The starting design was an 81-residue helical minibinder that lay with its first and third helices against an RNA polymerase ECF-type sigma factor from an Elusimicrobiota bacterium. All structures were computed, and every effect came from comparing predicted interfaces rather than from measurement.

The target, possibly one domain of the protein: MSKEASISNPPILDPETWVDNYGNYLYNFALGRLRNRENAQNVVQETFLAALSARKNFSGKSTERTWLIGILKHKIIDAMRKSYREKPITDVKSDEEAIDQFFDRKTHMAKNMPSAWRLNPKEILENKEFWDTFKKCQEKLPQSARDAFTLREIEKISGKEICAILNITPSNFWVLLHRARLQLRQCLELNWFKDQENL

The starting binder: MRRRRRRRRRRRLRREFVPAWDEFFELSDELQEEDDDPTPEEYREALNKFIKKHRDKLTKNQVEFLKFLFKFFKGNLPPEE

Here is the predicted structure of the unmutated complex.
């Protein structure tokens, strides 16, 4: 019998540890997506409550962390849906204006050129400095363009569903997505591939 | 000397990165318009077909950038942690 035992082997879920083990991680994840401390705190709280209610439905096919992240992502999307209904996107600026505003605000990123940059693009995939640069560039995107890009390219949600979440038309979705891709490309050009002597 | 060589190399890689970035999203959008939710394997197959078709026009570095972008955006989640 056993016990450790009493919880058989393998362990399944241990709700008493969730806040200590995952609270800060889930909060920082939600804060990165929502950029609002109150909303981030609320979705983490909602995640733990929803996880408690659904714990009997846990299949054991994923880790506790992965399962909680899945619930959190759902709660983040719910919060985005509410936020965009309360404050709809009213002005989808042209690509040229978005690019100018991005450069005016973000041109002073740290001047640390990646010291280990190598020639081989395959090595870029494994280069932590490139991914750190990409994340910083992504964080500098305007909220709506960042949300459109993240939902489509990171969370792989359909364009139709994204339009419903962000409360926008398909035409406006494409504009936001194009803006995000252009701004990310230029940010990576400036902060990863840039020859300092050209500026 | 070493500084000038590194500078030329960075400029070449930048020139090859920009077209690969644009082409990746164009190909990705075409696939998502034709298939409502392509799998990572379907993206990989489409990428290989594209590379084979355009072998004479793509540089080795552009091919590697395309493979990198597909692996990052369509094969795995980005490293957040």
């Amino acid at each position: 019998m056993s016990k450790e035992a009493s919880i058989s082997n393998p362990p399944i879920l241990d709700p008493e540890t969730w806040v200590d083990n995952y609270g800060n991680y889930l909060y920082n994840f939600a804060l990165g997506r929502l950029r609002n401390r109150e909303n981030a705190q609320n979705v983490v709280q909602e995640t733990f409550l929803a996880a408690l209610s659904a714990r009997k439905n846990f299949s054991g096919k994923s880790t506790e962390r992965t399962w909680l992240i899945g619930i959190l992502k759902h709660k983040i999307i719910d919060a985005m849906r509410k936020s965009y209904r309360e404050k709809p996107i009213t002005d989808v600026k042209s690509d040229e204006e978005a690019i100018d505003q991005f450069f005016d605000r973000k041109t002073h990123m740290a001047k640390n050129m990646p010291s280990a940059w190598r020639l081989n693009p395959k090595e870029i995939l494994e280069n932590k400095e490139f991914w750190d640069t990409f994340k910083k560039c992504q964080e500098k995107l305007p909220q709506s363009a960042r949300d459109a890009f993240t939902l489509r390219e990171i969370e792989k949600i359909s364009g139709k569903e994204i339009c419903a979440i962000l409360n926008i038309t398909p035409s406006n979705f494409w504009v936001l997505l194009h803006r995000a891709r252009l701004q990310l490309r230029q940010c990576l050009e400036l902060n990863w591939f840039k020859d300092q002597e050209n500026l | 000397m070493r500084r000038r060589r590194r500078r030329r190399r960075r400029r070449r890689l930048r020139r090859e990165f920009v077209p690969a970035w644009d082409e990746f999203f164009e190909l990705s959008d075409e696939l998502q318009e034709e298939d409502d939710d392509p799998t990572p394997e379907e993206y990989r197959e489409a990428l290989n077909k594209f590379i084979k078709k355009h072998r004479d026009k793509l540089t080795k570095n552009q091919v590697e950038f395309l493979k990198f972008l597909f692996k990052f955006f369509k094969g795995n989640l980005p490293p957040e942690e």

On binder helix 1, Leu13, Phe17, Trp21 and Phe25 followed a surface that included target Leu119, Phe193, Leu188 and Phe149, while binder Asp22 and Asp29 paired with target arginines. Helix 3 set phenylalanines against target Pro121, Leu125, Trp131 and Phe134. This was the initial working design, and all edits were made to the binder.

The first candidate was p.Phe17Tyr/p.Asp29His/p.Glu64Gln. Phe17 had touched target Leu188 and Phe193, Asp29 had formed salt bridges with target Arg152 and Arg181, and Glu64 had rested on target Pro121. Predicted binding was far weaker, and the binder could not be placed reliably. Losing the salt bridges or burying a hydroxyl could each have been responsible.

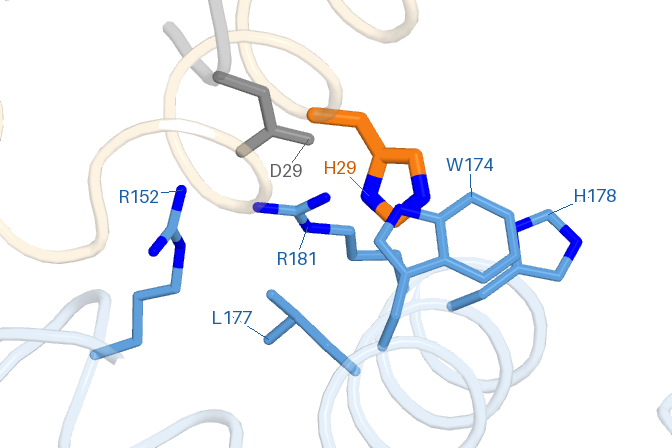
The p.Asp29His edit laid onto the earlier pose, with the old side chain gray, the new one orange and target residues, including Arg152, Trp174 and Arg181, blue. Dashes in these pictures mark polar contacts in a single prediction; a bond that most other predictions lack is treated as absent in the text.

In p.Tyr43Arg/p.Asn61Asp, Tyr43 on helix 2 had made no lasting target contact, and Asn61 on helix 3 had touched target Pro121. The pair was predicted to be very harmful. The binder shifted, Asp61 left the interface, and Arg43 sat near target Lys156. Charge repulsion, or disturbed packing within the binder, may have contributed.

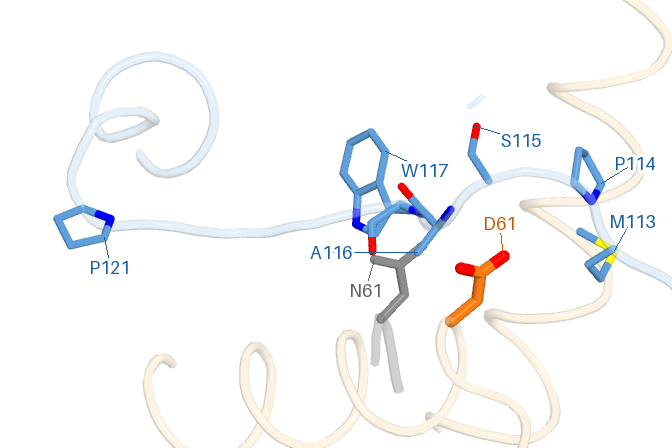
The p.Asn61Asp edit with target Met113 through Trp117 and Pro121.

Next, p.Gln32Arg/p.Asn76Gly replaced a helix 1 glutamine that had hydrogen-bonded to target Arg152 and a loop asparagine with no regular partner. Predicted binding was stronger, and this became the working design. Arg32 hydrogen-bonded to the backbone of target Arg152 and Ile157, and binder Asp36 reached target Ser158. Those backbone bonds plausibly outweighed the repulsion between arginines, although Gly76, still off the target, could have helped indirectly.

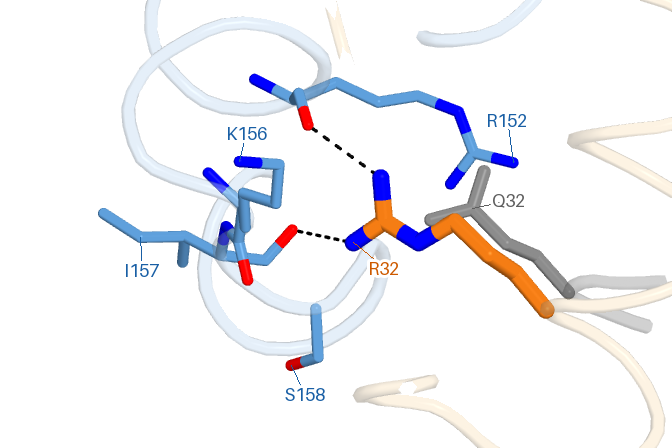
The p.Gln32Arg edit with target Arg152, Lys156, Ile157 and Ser158.

The candidate p.Arg10Ile/p.Asn61Asp/p.Phe72Tyr altered both contacting helices. Arg10 had touched target Trp117 and paired with Asp195, Asn61 had met target Pro121, and Phe72 had lain against target Trp131 and Phe134. The combination was predicted to be helpful and was carried forward. Ile10 settled among target Leu119, Phe193, Gln196 and Glu197, while Asp61 kept target Pro121 and Tyr72 kept only Trp131. A branched hydrophobic side chain probably suited the patch around position 10, but its effect was not isolated.

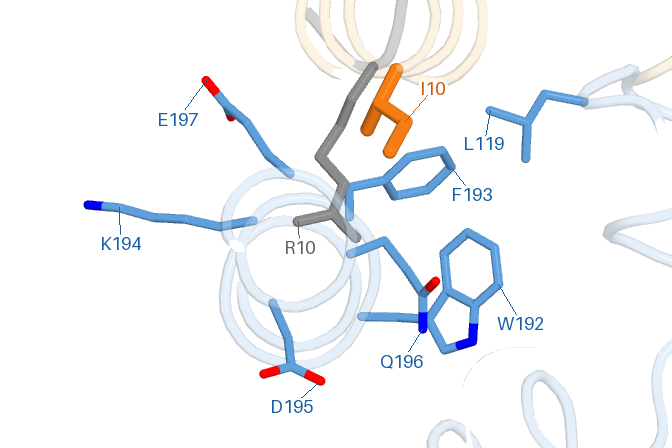
The p.Arg10Ile edit with target Leu119 and Trp192 through Glu197.

With p.Phe24Leu/p.Phe68Leu/p.Lys74Glu, the residues replaced were Phe24, which had no steady target partner, Phe68, which had touched target Lys122, Leu125 and Glu126, and Lys74, which had paired with target Glu153. Predicted binding was much weaker. In a shifted pose, Leu24 stayed off the target, Leu68 met target Leu125 and Trp131, and Glu74 grazed target Lys156. Either the changed helix 3 contacts or a loss of internal support from Phe24 might have explained it.

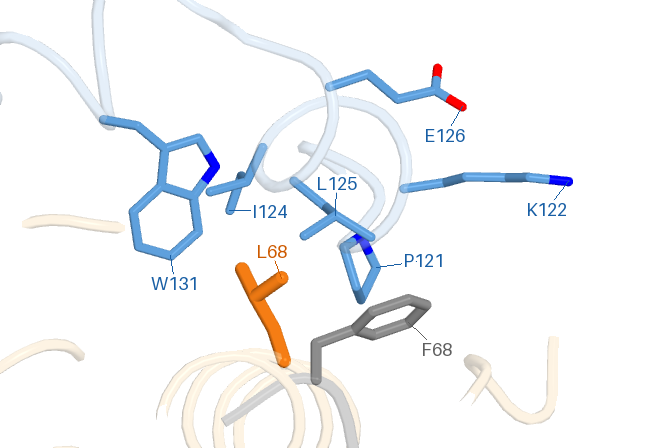
The p.Phe68Leu edit with target Lys122, Leu125, Glu126 and Trp131.

On helix 1, p.Arg7Glu/p.Leu13Ile/p.Phe25Tyr followed. Arg7 had touched target Glu197, Leu13 had nestled among target Leu119, Asn120, Pro121 and Ile124, and Phe25 had lain against target Phe149, Glu153 and Arg181. The set was predicted to be strongly harmful and gave no dependable pose. An acid beside an acid, altered branching at position 13 and an added hydroxyl at 25 were all possible causes.

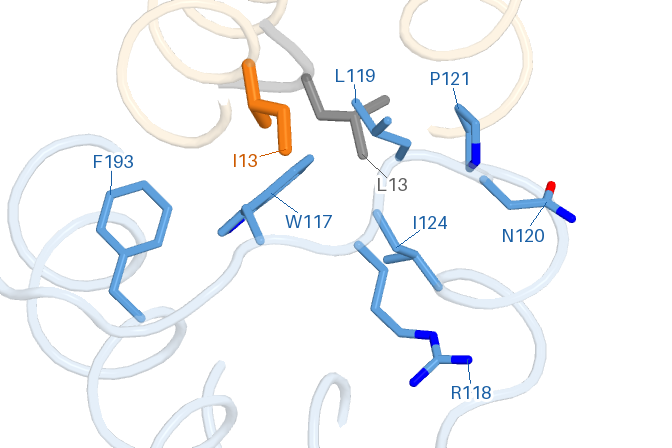
The p.Leu13Ile edit with target Leu119, Pro121, Ile124 and Phe193.

In p.Arg2Ser/p.Val18Ser/p.Leu66Met, only Val18 had consistently touched the target, at Arg185 and Glu189. These edits were predicted to be harmless, and the working design stayed as it was. Ser18 still met target Arg185 and added a hydrogen bond to Glu189, while the other two positions remained free. This charged rim apparently accepted a small polar residue as readily as a small nonpolar one.

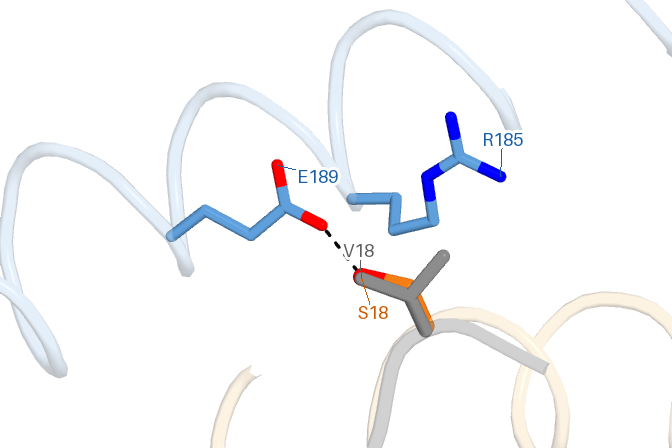
The p.Val18Ser edit with target Arg185 and Glu189.

Then came p.Arg11Pro/p.Phe25His/p.Phe73His. Arg11 had paired with target Glu197, Phe25 had adjoined target Phe149, and Phe73 had contacted target Trp131, Phe134 and Phe149. Predicted binding was far weaker, with no trustworthy placement of the binder. Proline may have disrupted helix 1, and the smaller, more polar histidines probably matched the target's aromatic patch poorly.

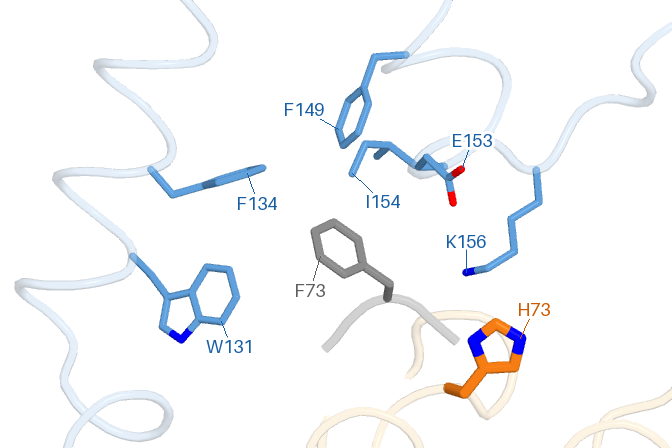
The p.Phe73His edit laid onto the earlier pose, with target Trp131, Phe134 and Phe149.

For p.Ile10Thr/p.Asp22Asn/p.Asp61Phe, the existing contacts included Ile10 with target Leu119 and Phe193, the Asp22 salt bridge to target Arg185, and Asp61 with target Pro121. Substantial harm was predicted. The binder moved, leaving the new residues only brushing target Asp195, Arg185 and Pro121, respectively. Giving up hydrophobic surface and a charge pair together likely loosened helix 1, though Phe61 could also have mattered.

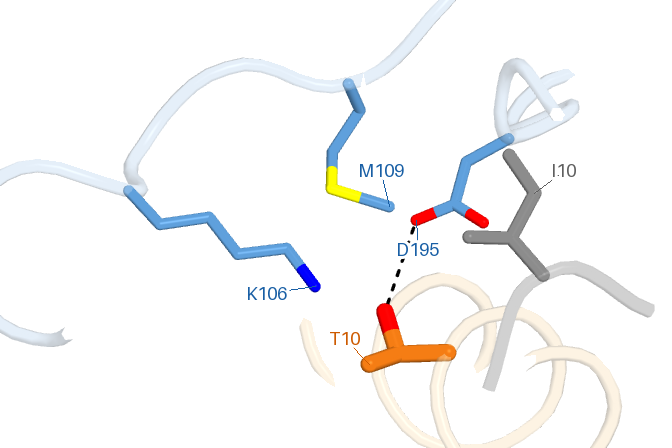
The p.Ile10Thr edit, with the old binder laid onto the new pose, beside target Lys106, Met109 and Asp195.

The candidate p.Leu13Lys/p.Phe68Lys put lysines where Leu13 had met the target stretch around Leu119 and Pro121 and where Phe68 had met target Lys122, Leu125 and Glu126. Its predicted binding was much weaker. The pose changed, Lys13 found no stable partner, and Lys68 touched target Asn127. Binder Ile10 also lost target Leu119 and Phe193, suggesting that this largely nonpolar region resisted a buried charge.

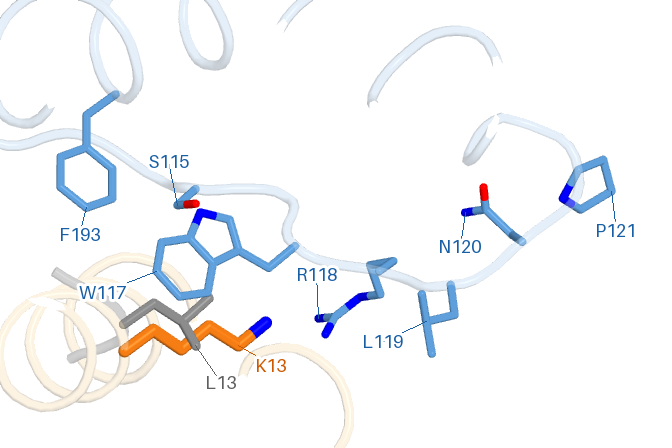
The p.Leu13Lys edit with target Trp117, Leu119, Pro121 and Phe193.

In p.Arg6Lys/p.Leu13Phe/p.Phe25His, Arg6 had hydrogen-bonded to target Gln196, including its backbone, Leu13 had occupied its site by target Leu119, and Phe25 had bordered target Phe149. The edits were predicted to be very harmful, and no reliable complex emerged. Crowding at 13, polarity at 25 and lysine's more limited hydrogen bonding could not be told apart as causes.

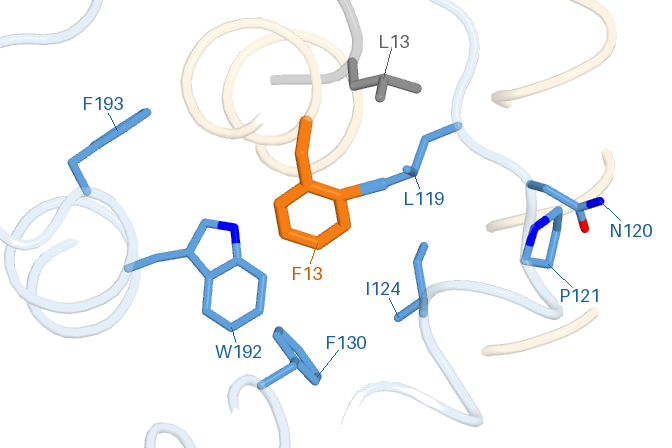
The p.Leu13Phe edit with target Leu119, Ile124, Phe130 and Phe193.

Next was p.Phe25Trp/p.Lys71Leu/p.Lys74Leu. Phe25 had touched target Phe149, Glu153 and Arg181, Lys71 had skimmed target Glu126, and Lys74 had formed a salt bridge with target Glu153. Binding was predicted to be far weaker. Trp25 kept the same neighbors, but the binder shifted, Leu71 lost contact and Leu74 scarcely reached target Lys156. The larger ring may have displaced helix 1, or the lysines may have helped to orient helix 3.

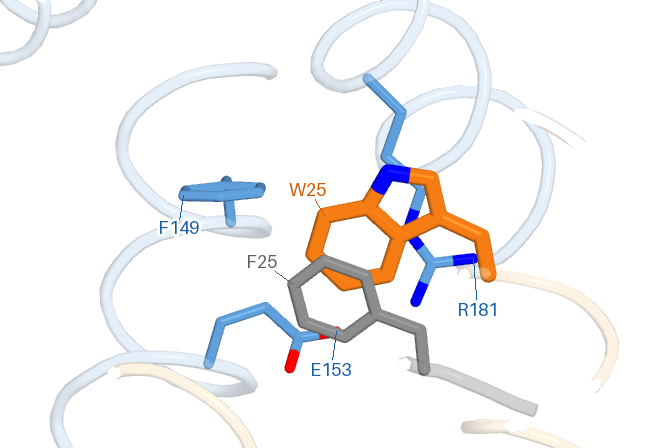
The p.Phe25Trp edit with target Phe149, Glu153 and Arg181.

The pair p.Leu13Trp/p.Arg32Met replaced the leucine beside target Leu119 and Ile124 and the arginine bonded to the backbone of target Arg152 and Ile157. It was predicted to be severely harmful and left the binder's position uncertain. Tryptophan was plausibly too bulky for its site, and the methionine side chain could not donate the hydrogen bonds that arginine had.

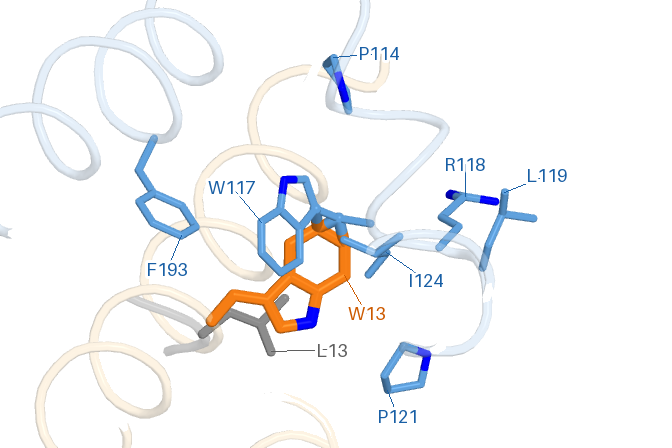
The p.Leu13Trp edit with target Trp117, Leu119, Pro121 and Ile124.

In p.Arg3Glu/p.Leu13Ala, Arg3 had only brushed target Asn198 and Leu199, whereas Leu13 had contacted target Leu119, Asn120, Pro121 and Ile124. Predicted binding was much weaker. Glu3 remained marginal, and Ala13 made only faint contact with target Ile124 and Phe193. An underfilled site at 13 seemed the likelier cause, although the charge reversal was not tested separately.

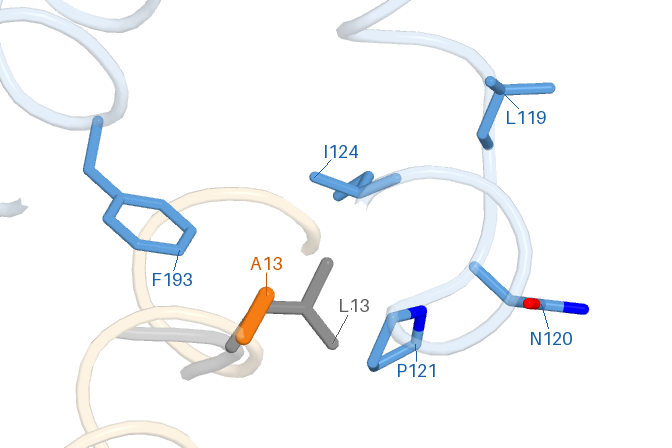
The p.Leu13Ala edit with target Leu119, Asn120, Pro121, Ile124 and Phe193.

Before p.Arg7Gln/p.Arg9Asn/p.Phe65Leu, Arg7 had leaned on target Glu197, Arg9 on target Leu119, and Phe65 on target Pro121 and Leu125. This candidate was predicted to be highly harmful. In the altered pose, Gln7 and Leu65 had no lasting contacts, and Asn9 touched target Trp117. The shorter side chains at 9 and 65 may have stopped holding the target segment around Pro121.

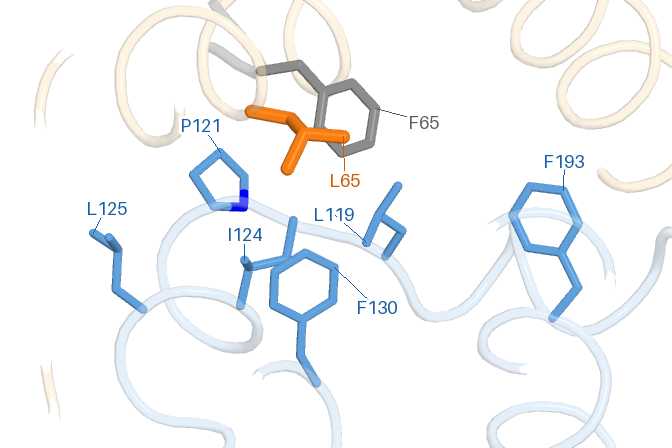
The p.Phe65Leu edit with target Pro121, Ile124, Leu125 and Phe130.

The candidate p.Arg3Asn/p.Arg7Gln/p.Ile10Val stayed near the start of helix 1. Arg3 had grazed the target's tail, Arg7 had touched target Glu197, and Ile10 had sat among target Leu119, Phe193, Gln196 and Glu197. Predicted binding was essentially unchanged, and the edits were not kept. Asn3 was free, Gln7 retained its contact, and Val10 lost only target Leu119, apparently preserving enough hydrophobic surface. Tolerance of Gln7 here pointed toward positions 9 or 65 in the preceding result.

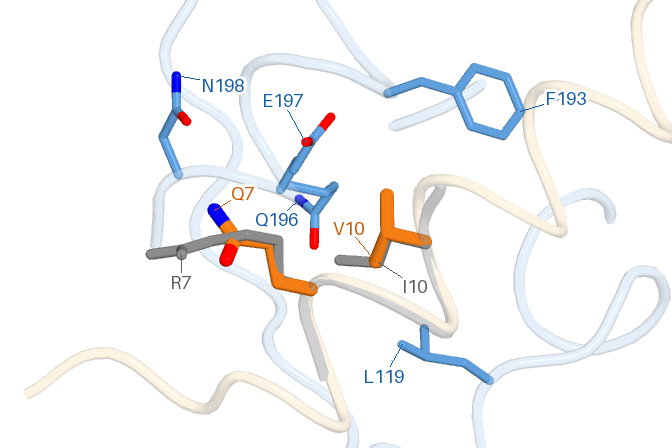
The p.Ile10Val and p.Arg7Gln edits with target Leu119, Phe193, Gln196 and Glu197.

In p.Glu34Leu/p.Phe68Leu/p.Lys74Glu, Glu34 in the loop after helix 1 had lacked a steady target partner, Phe68 had touched target Lys122, Leu125 and Glu126, and Lys74 had paired with target Glu153. Predicted binding was stronger, and all three edits entered the working design. Leu34 lay against target Gly159, Pro170, Phe173 and Trp174, making a backbone-to-backbone hydrogen bond with Gly159. Leu68 met target Pro121, Lys122 and Leu125, and Glu74 paired with target Lys156 despite nearby Glu153. Both helix 3 edits had been in the much weaker predicted complex with p.Phe24Leu, so the difference probably came from gaining Leu34, keeping Phe24, or both.

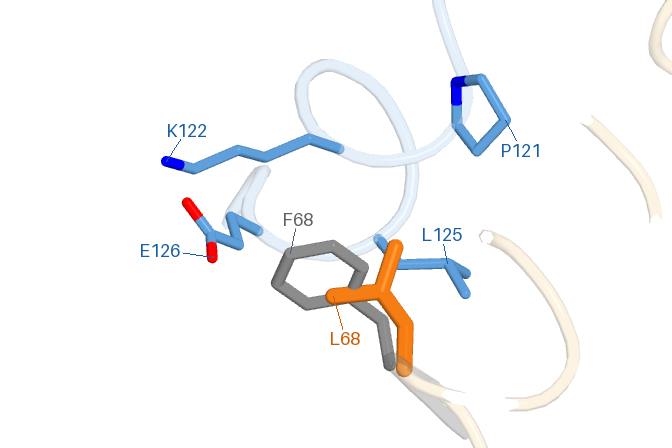
The p.Phe68Leu edit with target Pro121, Lys122, Leu125 and Glu126.

That candidate was the best overall, with a confidently modelled interface and far stronger predicted binding than the start. It carried p.Arg10Ile/p.Gln32Arg/p.Glu34Leu/p.Asn61Asp/p.Phe68Leu/p.Phe72Tyr/p.Lys74Glu/p.Asn76Gly.

Its sequence: MRRRRRRRRIRRLRREFVPAWDEFFELSDELRELDDDPTPEEYREALNKFIKKHRDKLTKDQVEFLKLLFKYFEGGLPPEE

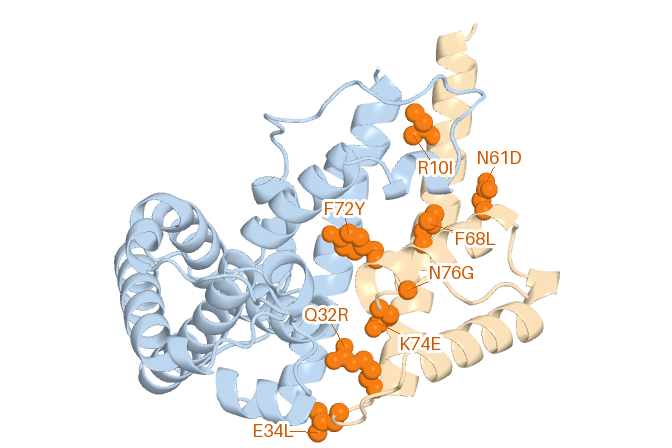
The whole final complex, with the target pale blue, the binder pale orange and side chains that differ from the start as orange spheres.

The predictions favored a closely fitted hydrophobic stripe along binder helix 1, with isoleucine or valine at 10, leucine at 13, and aromatic rings at 17, 21 and 25. Every candidate that replaced Leu13 or Phe25 had much weaker predicted binding, though each carried other edits, and the case for Trp21 rested on contacts alone. On helix 3, the favored design kept Phe65 against target Pro121 and Leu125 and Phe73 against target Trp131, Phe134 and Phe149, while accommodating leucine at 68 and tyrosine at 72. A loop leucine at 34 extended the interface to target Phe173 and Trp174.

Around that core, the predictions favored binder acids at 22 and 29 facing target Arg185, Arg152 and Arg181, arginines at 6 and 32 reaching the target backbone, and arginines at 11 and 14 facing target Glu197 and Glu189. Binder position 74 found a partner with either charge, and positions 2, 18 and 66 tolerated the substitutions tried. The changes to avoid, as far as combined edits could show, were resizing, rebranching or charging Leu13, putting polar rings in place of Phe17, Phe25 or Phe73, shrinking Phe24 or Phe65, neutralizing Asp22 or Asp29, and placing proline within helix 1.